The binder covers a largely helical face of a HEAT repeat protein from Leptospira weilii, where aromatic and aliphatic side chains lie among arginines and a few polar loops. The design is a minibinder of 65 residues. All structures and binding effects described here are computed, and none is measured.

Target sequence: MAFFIKILVFLLRIWYRLYVFRKAFENLILYTRTNMSNASLRDQVARLATTDPEAAYERAKRIDAPWYRTQALSHVAKHMRPDAKSIKVLKESLQTAKSQDDPYAVCASSAWPIAVLIQRAQYKLAATEVKEAFSLSARIENRGSRAHALLFLPSPYPQIKRAFGIIRIKN

Starting binder: DENEKIITNLLKQAKKMKEEILKSGDEDTEDILELFKAELKFVLMNDVDGISSKKADEYTEKVFA

A model of the two together, with the target as the first chain:
Amino acid sequence: MAFFIKILVFLLRIWYRLYVFRKAFENLILYTRTNMSNASLRDQVARLATTDPEAAYERAKRIDAPWYRTQALSHVAKHMRPDAKSIKVLKESLQTAKSQDDPYAVCASSAWPIAVLIQRAQYKLAATEVKEAFSLSARIENRGSRAHALLFLPSPYPQIKRAFGIIRIKN
Amino acid sequence: DENEKIITNLLKQAKKMKEEILKSGDEDTEDILELFKAELKFVLMNDVDGISSKKADEYTEKVFA
């Protein structure tokens, strides 16, 4: 319990600096991004999913980079009916995240499909995936990167969930 | 090209932010810088196409070397 409170206090103390840093780069990145980039393709999938999740799914499968494909698949599932097919897509998103060699990338990208599981009240699946990601975070050698990955993971503890939700909303 | 311009400007702003954190005199400066380094890695991976996790580490080390 004291360990999680320490993490929460540290994150709250530096949240403003992280927010300012991200806002400073936001306009530059958005203005210069091309329509053919993997980041742009992810965003196109997210928009298409709101009206045609089946077409969005087919497009998401063609994104090569697992960092962006994980996010795209989670966006597809977010807009599908909450049935077994949507859960299959979320599991595919999680598998895509786990294909990455960098444990930071696995933990950080897993937050997107886990958030959709929680939104859908799939709490047992979400808790399983959070526990796996948390265990994997021990392999992140750099303390800053490990703490940053934990910023994105949903937590079973209410106070930590709120802090993670605030940071994700701002992204 | 476009990616080179984006990366150059991002690293320039990151160096400015690093200098501001160092000037702050905060007793947690070392931990804040480590988390800021990780935030730079995230931004490179999430918003700059063609940047692998390994390449993002290389760029962030240029700022913090």

The starting binder cannot be placed reliably on the target. Each step mutates the template, the best design so far, and is judged against it.

## Step 1: positions 31 and 40

With asparagine in place of Asp31 and histidine in place of Leu40, both in the binder's second helix, predicted affinity decreases. Neither version docks convincingly, so contacts cannot explain why, and the template stays.

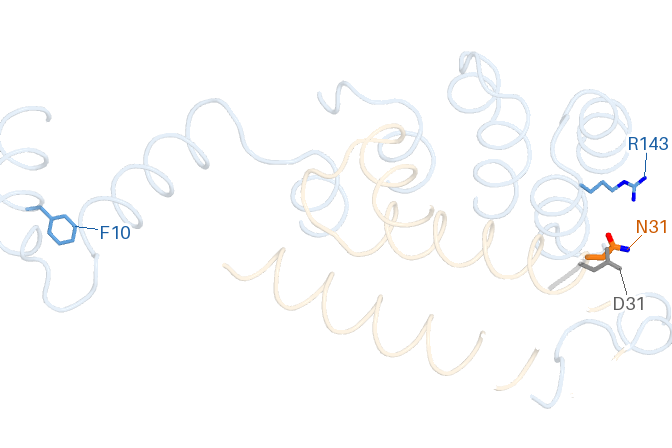
Asparagine in place of Asp31 near the target's Phe10 and Arg143, with the old side chain gray, the new one orange and target residues blue. The close-ups each come from a single predicted structure, whose polar contacts are dashed; a bond that most other predictions lack is treated as absent in the text.

## Step 2: positions 41 and 45

Arginine in place of Lys41 and isoleucine in place of Met45 leave computed binding about the same. These second-helix mutations preserve a positive charge and a hydrophobic side chain, and the binder's placement remains uncertain. Neither is kept.

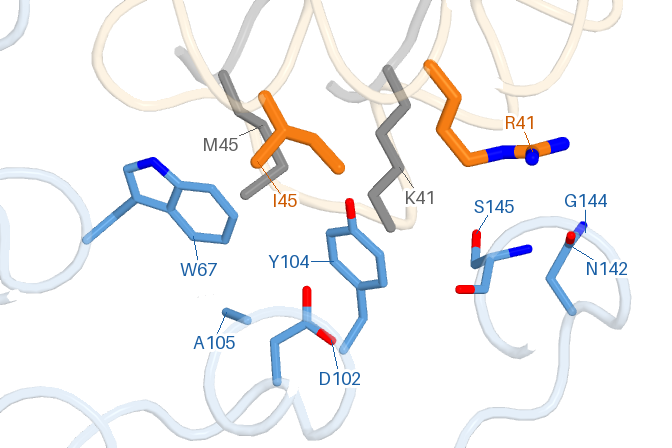
Arginine in place of Lys41 and isoleucine in place of Met45, with the target's Trp67, Tyr104 and Ser145.

## Step 3: positions 40 and 42

Serine in place of Leu40, with leucine in place of Phe42, is predicted to strengthen binding. A credible pose now emerges. On the binder's second helix, Leu42 nestles against the target's Trp67, His148 and Phe152, while Ser40 just grazes the target's Phe25. A flexible, nonpolar leucine plausibly suits that cluster of rings, though either mutation could be responsible. Both enter the template.

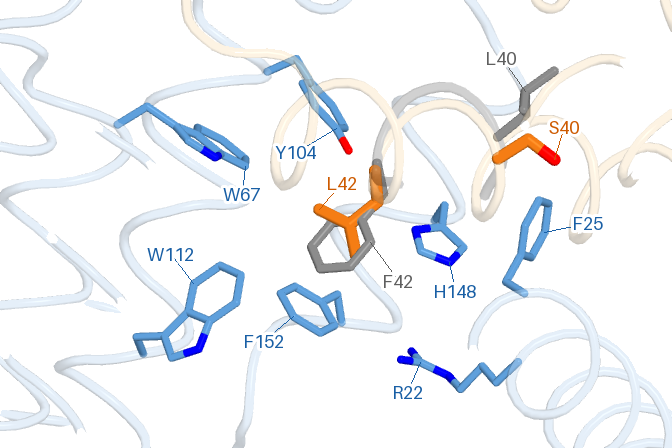
Leucine in place of Phe42 and serine in place of Leu40, with the target's Phe25, Trp67, His148 and Phe152.

## Step 4: positions 6 and 26

Computed binding goes down with valine in place of Ile6 and alanine in place of Asp26. In the template, first-helix Ile6 only brushes the target's Arg33, but loop residue Asp26 forms salt bridges with the target's Arg13 and Arg17. Losing that charge may be why the variant has no dependable pose. It is dropped.

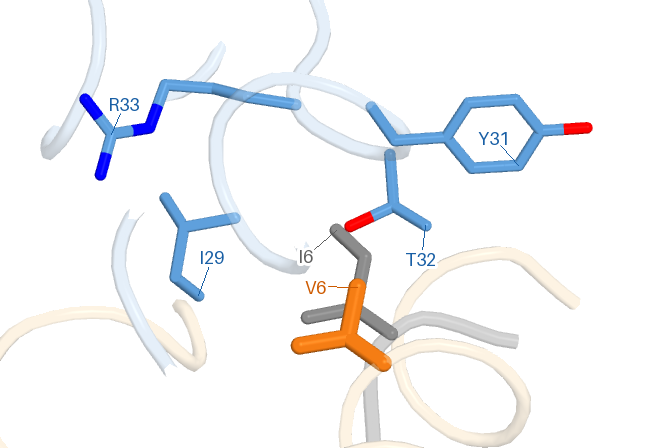
Valine in place of Ile6, beside the target's Ile29, Thr32 and Arg33.

## Step 5: positions 14 and 48

Glutamine in place of Ala14 and aspartate in place of Val48 are predicted to diminish binding sharply. The binder's Ala14, in the first helix, lightly touches the target's Phe25, and loop residue Val48 hydrogen-bonds through its backbone to the target's Tyr68. Added bulk at one site or charge at the other might disturb the fit, but the pose becomes too uncertain to tell. The template stands.

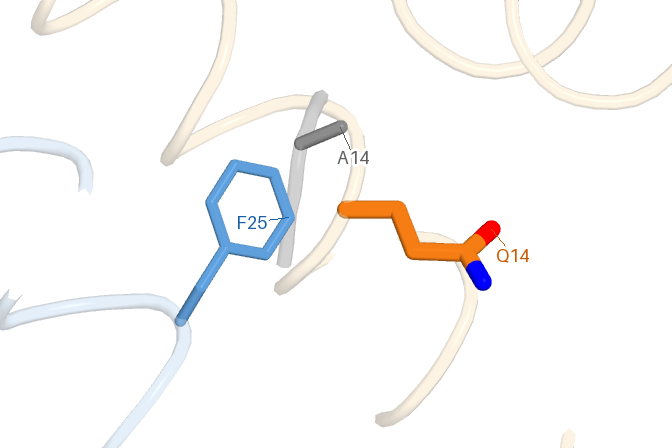
Glutamine in place of Ala14 near the target's Phe25, with the variant laid onto the template's pose.

## Step 6: positions 6 and 27

The combination of glutamine in place of Ile6 and aspartate in place of Glu27 is computed to be unfavorable. The template's Glu27, in a loop, lies along the target's Arg13 and forms a salt bridge with it. Aspartate may reach less well, while glutamine changes the binder's slight contact with the target's Arg33 in an unknown way. No clear docking survives, and both are discarded.

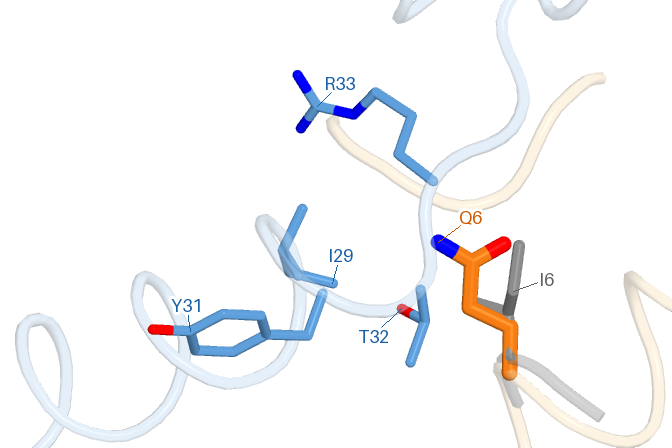
Glutamine in place of Ile6, beside the target's Ile29, Thr32 and Arg33.

## Step 7: positions 2 and 38

With tryptophan in place of Glu2 and methionine in place of Ala38, predicted affinity decreases steeply. The template's Glu2 rests against the target's Arg33, and its Ala38 against the target's His148. Both replacements are bulkier, and crowding could explain why the binder no longer settles into position. Neither is retained.

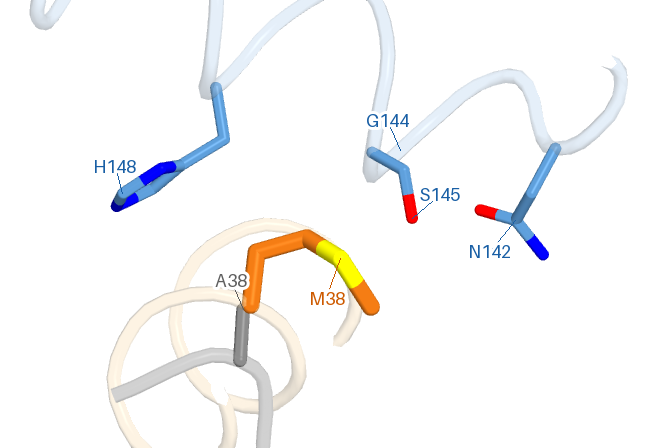
Methionine in place of Ala38, with the target's Gly144, Ser145 and His148.

## Step 8: positions 31 and 36

Alanine in place of Asp31 and tyrosine in place of Phe36 are predicted to weaken binding. On the template's second helix, Asp31 meets the target's Phe10 and pairs with its Lys170, while Phe36 leans on the target's Phe21. The variant, whose placement is unreliable, removes a charge and adds a hydroxyl to a nonpolar contact. Either could hurt, and the template is unchanged.

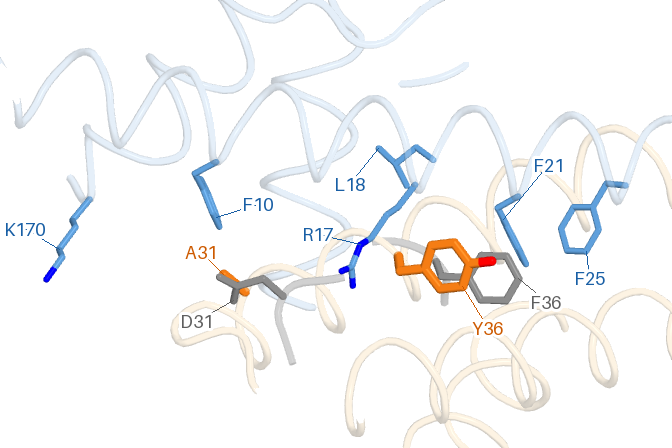
Alanine in place of Asp31 and tyrosine in place of Phe36, with the target's Phe10, Phe21 and Lys170.

## Step 9: positions 43 and 47

Computed binding goes up with glutamine in place of both Val43 and Asp47, late in the second helix. The binder's Gln43 keeps valine's contact with the target's Phe25. Where Asp47 only skimmed the target's Arg33 and Arg42, Gln47 lies against the target's Phe25 and Ile29 and hydrogen-bonds to Arg33. Its longer chain and polar tip seem suited to this partly greasy edge.

Elsewhere, the binder's Asp26 loses its salt bridge to the target's Arg17, and the binder's Ser53 its close contact with the target's Asp102. Both glutamines are carried forward.

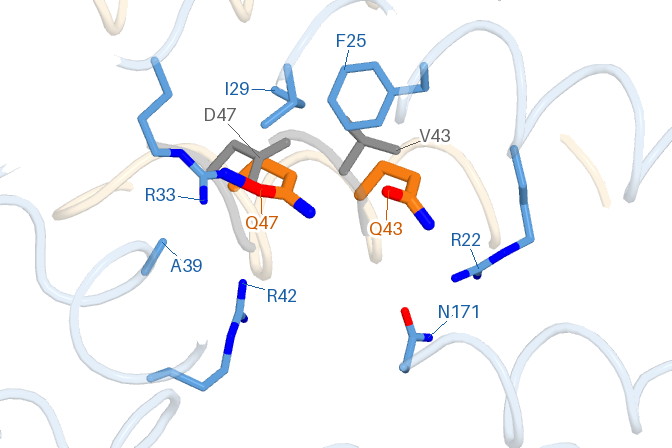
Glutamine in place of Val43 and Asp47, with the target's Phe25, Ile29, Arg33 and Arg42.

## Step 10: positions 17 and 38

Glutamine in place of Met17, together with glycine in place of Ala38, is predicted to boost binding greatly. First-helix position 17 trades contact with the target's Arg17 for Phe21. The binder's Gly38 gives up alanine's packing and backbone hydrogen bond with the target's His148, only lightly touching that residue, Tyr104 and Gly144.

Nearby, the binder's Glu34 gains contact and a hydrogen bond with the backbone of the target's Gly144, and the binder's Leu35 reaches the target's Ala147. Removing a methyl group may let the helix settle closer, although the glutamine could also contribute. Both join the template.

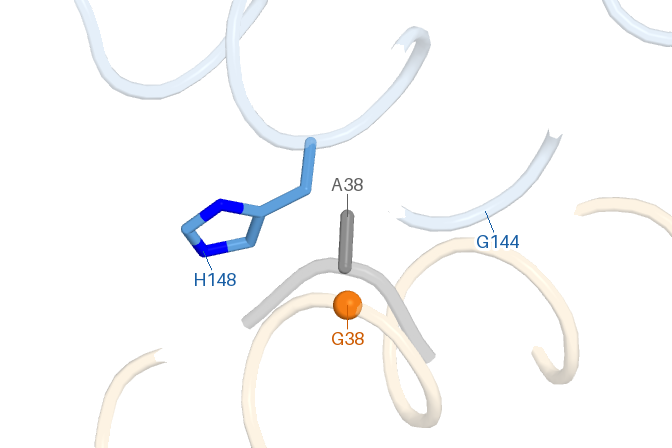
Glycine in place of Ala38, beside the target's Gly144 and His148.

## Step 11: positions 24 and 42

Predicted affinity decreases markedly with glutamate in place of Ser24 and phenylalanine in place of Leu42. The template's Ser24, in the first helix, makes only glancing contact with the target's Arg17, whereas Leu42 sits among the target's Trp67, His148 and Phe152. As in the earlier designs with Phe42, no trustworthy pose appears, hinting that this ring fits poorly, though the glutamate may share the blame. The pair is set aside.

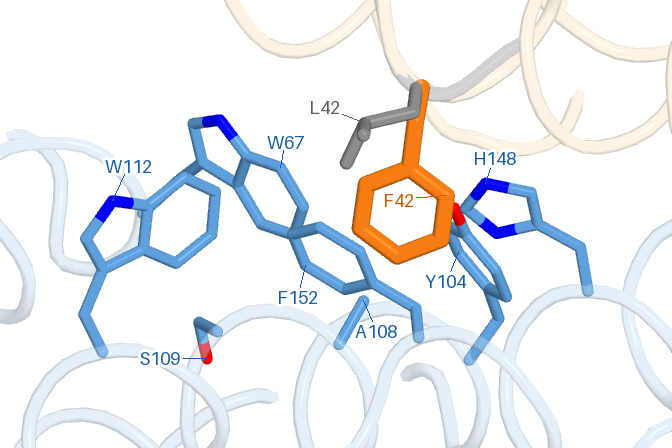
Phenylalanine in place of Leu42 near the target's Trp67, His148 and Phe152, with the variant laid onto the template's pose.

## Step 12: positions 32 and 47

Pairing valine in place of Ile32 with tyrosine in place of Gln47 is computed to be strongly unfavorable. The template's Ile32 contacts the target's Ile14, and Gln47 engages the target's Ile29 and Arg33. Valine may fall short, and a rigid ring may not reproduce glutamine's hydrogen bond. The docking becomes doubtful, and the template is retained.

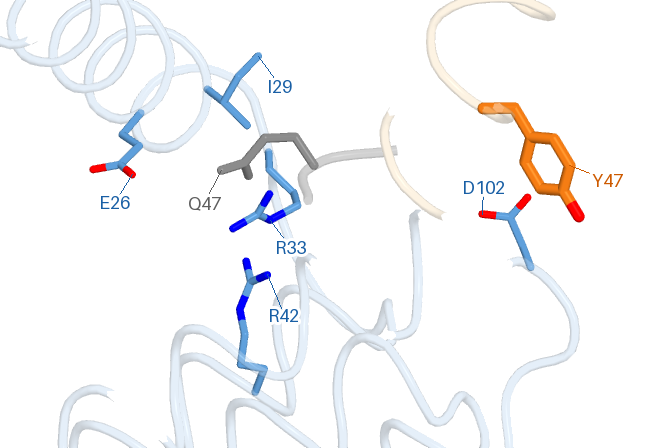
Tyrosine in place of Gln47 near the target's Ile29 and Arg33, with the variant laid onto the template's pose.

## Step 13: positions 42 and 61

Tryptophan in place of Leu42 and tyrosine in place of Glu61 are predicted to diminish binding. The binder's Trp42 still meets the target's Trp67 and His148, adding Arg22 and Trp112 but losing Phe152. In the third helix, Tyr61 finds no stable partner where glutamate hydrogen-bonded to the target's Asn142. The binder's Met45 also leaves the target's Ala105. These losses appear to outweigh the larger ring's reach, so neither mutation stays.

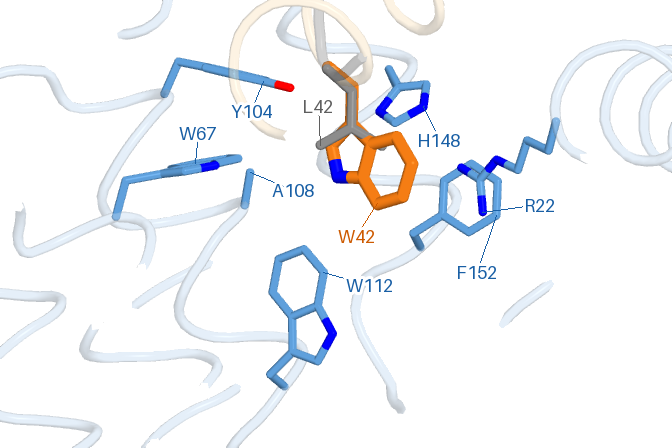
Tryptophan in place of Leu42, among the target's Arg22, Trp67, Trp112, His148 and Phe152.

## Step 14: positions 2 and 34

With threonine in place of Glu2 and aspartate in place of Glu34, computed binding goes down. The binder's Thr2 touches the target's Thr34 but loses glutamate's hydrogen bonds to it and its contact with the target's Arg33. The binder's Asp34 stays against the target's Gly144, exchanging the hydrogen bond there for a salt bridge with Arg143. The shorter side chains probably cannot reach the original bonding partners, and the template keeps both glutamates.

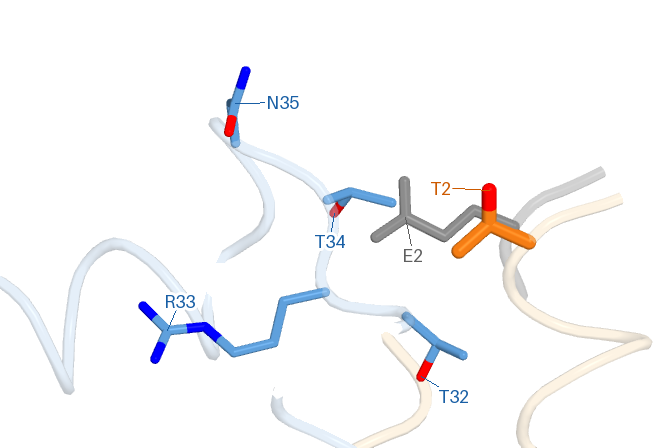
Threonine in place of Glu2, beside the target's Arg33 and Thr34.

## Step 15: positions 36 and 42

Tyrosine in place of Phe36 and isoleucine in place of Leu42 are predicted to weaken binding substantially. Each keeps its target neighbors: Arg17, Leu18 and Phe21 for the former, Trp67, His148 and Phe152 for the latter. However, the binder's Glu34 and Met45 lose their packing against the target's Gly144 and Ala105, respectively. A hydroxyl or altered branching might nudge the helix, but the contacts hardly explain so large a drop. The variant is dropped.

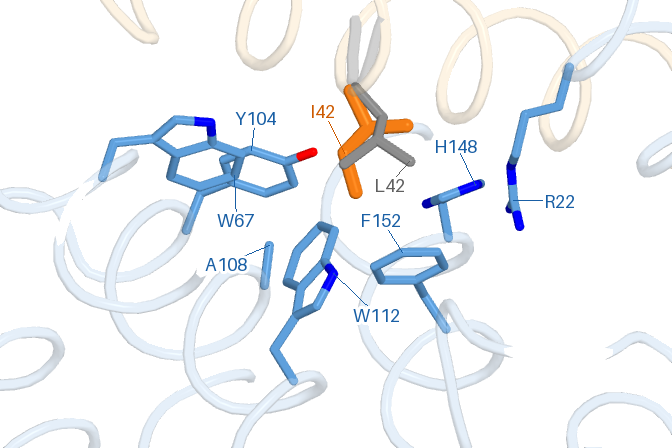
Isoleucine in place of Leu42, among the target's Trp67, His148 and Phe152.

## Step 16: positions 47 and 53

Predicted affinity decreases heavily with proline in place of Gln47 and phenylalanine in place of Ser53. The binder adopts a different pose. Proline, which tends to disrupt helices, holds no lasting contact where glutamine met the target's Ile29 and Arg33. Third-helix Phe53 abandons serine's hydrogen bond to the target's Asp102 and lies against the target's Arg42, Gln71, His75 and Trp112. Those contacts apparently do not compensate, and neither mutation is kept.

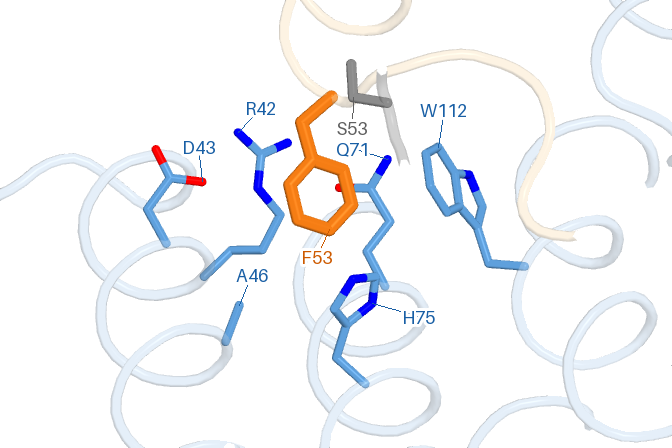
Phenylalanine in place of Ser53 near the target's Arg42, Gln71, His75 and Trp112, with the old binder laid onto the new pose.

## What the predictions favor

The best design is the template from step 10, carrying Gln17, Gly38, Ser40, Leu42, Gln43 and Gln47. It has a confidently modelled interface and is predicted to bind far better than the starting binder.

Final binder: DENEKIITNLLKQAKKQKEEILKSGDEDTEDILELFKGESKLQLMNQVDGISSKKADEYTEKVFA

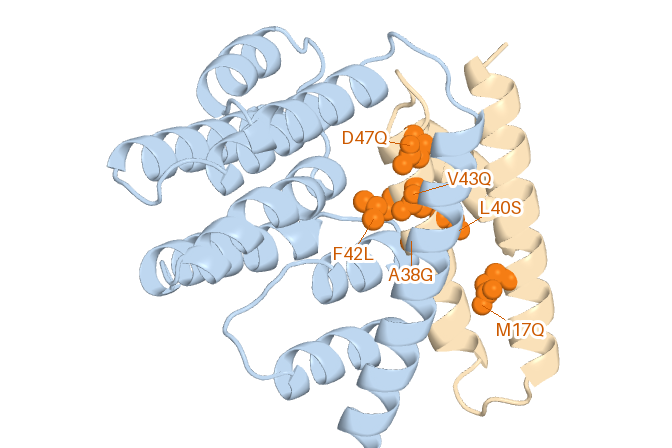
The final complex, with the target pale blue, the binder pale orange and side chains that differ from the start as orange spheres.

Since mutations came in pairs, individual preferences remain inferences. The predictions favor a largely nonpolar center on the binder's second helix: Leu42 against the target's Trp67, His148 and Phe152, Met45 against its Trp67, Tyr104 and Ala105, and Ile32, Leu35 and Phe36 over its Ile14, Leu18 and Phe21. They also favor minimal bulk at binder position 38, and glutamines at 17, 43 and 47 along the target's Phe21, Phe25 and Ile29.

Around this center, the modelled interface relies on polar partners. The binder's Asp26 and Asp28 pair with the target's Arg13, its Asp31 with Lys170 and its Glu39 with Arg22. Hydrogen bonds link the binder's Glu2, Glu34, Gln47, Ser53 and Glu61 to the target's Thr34, Gly144, Arg33, Asp102 and Asn142, respectively.

The predictions argue against shortening or neutralizing the acidic side chains tested, and against aromatic or isoleucine replacements at binder position 42, tyrosine at 36, methionine at 38, and tyrosine or proline at 47.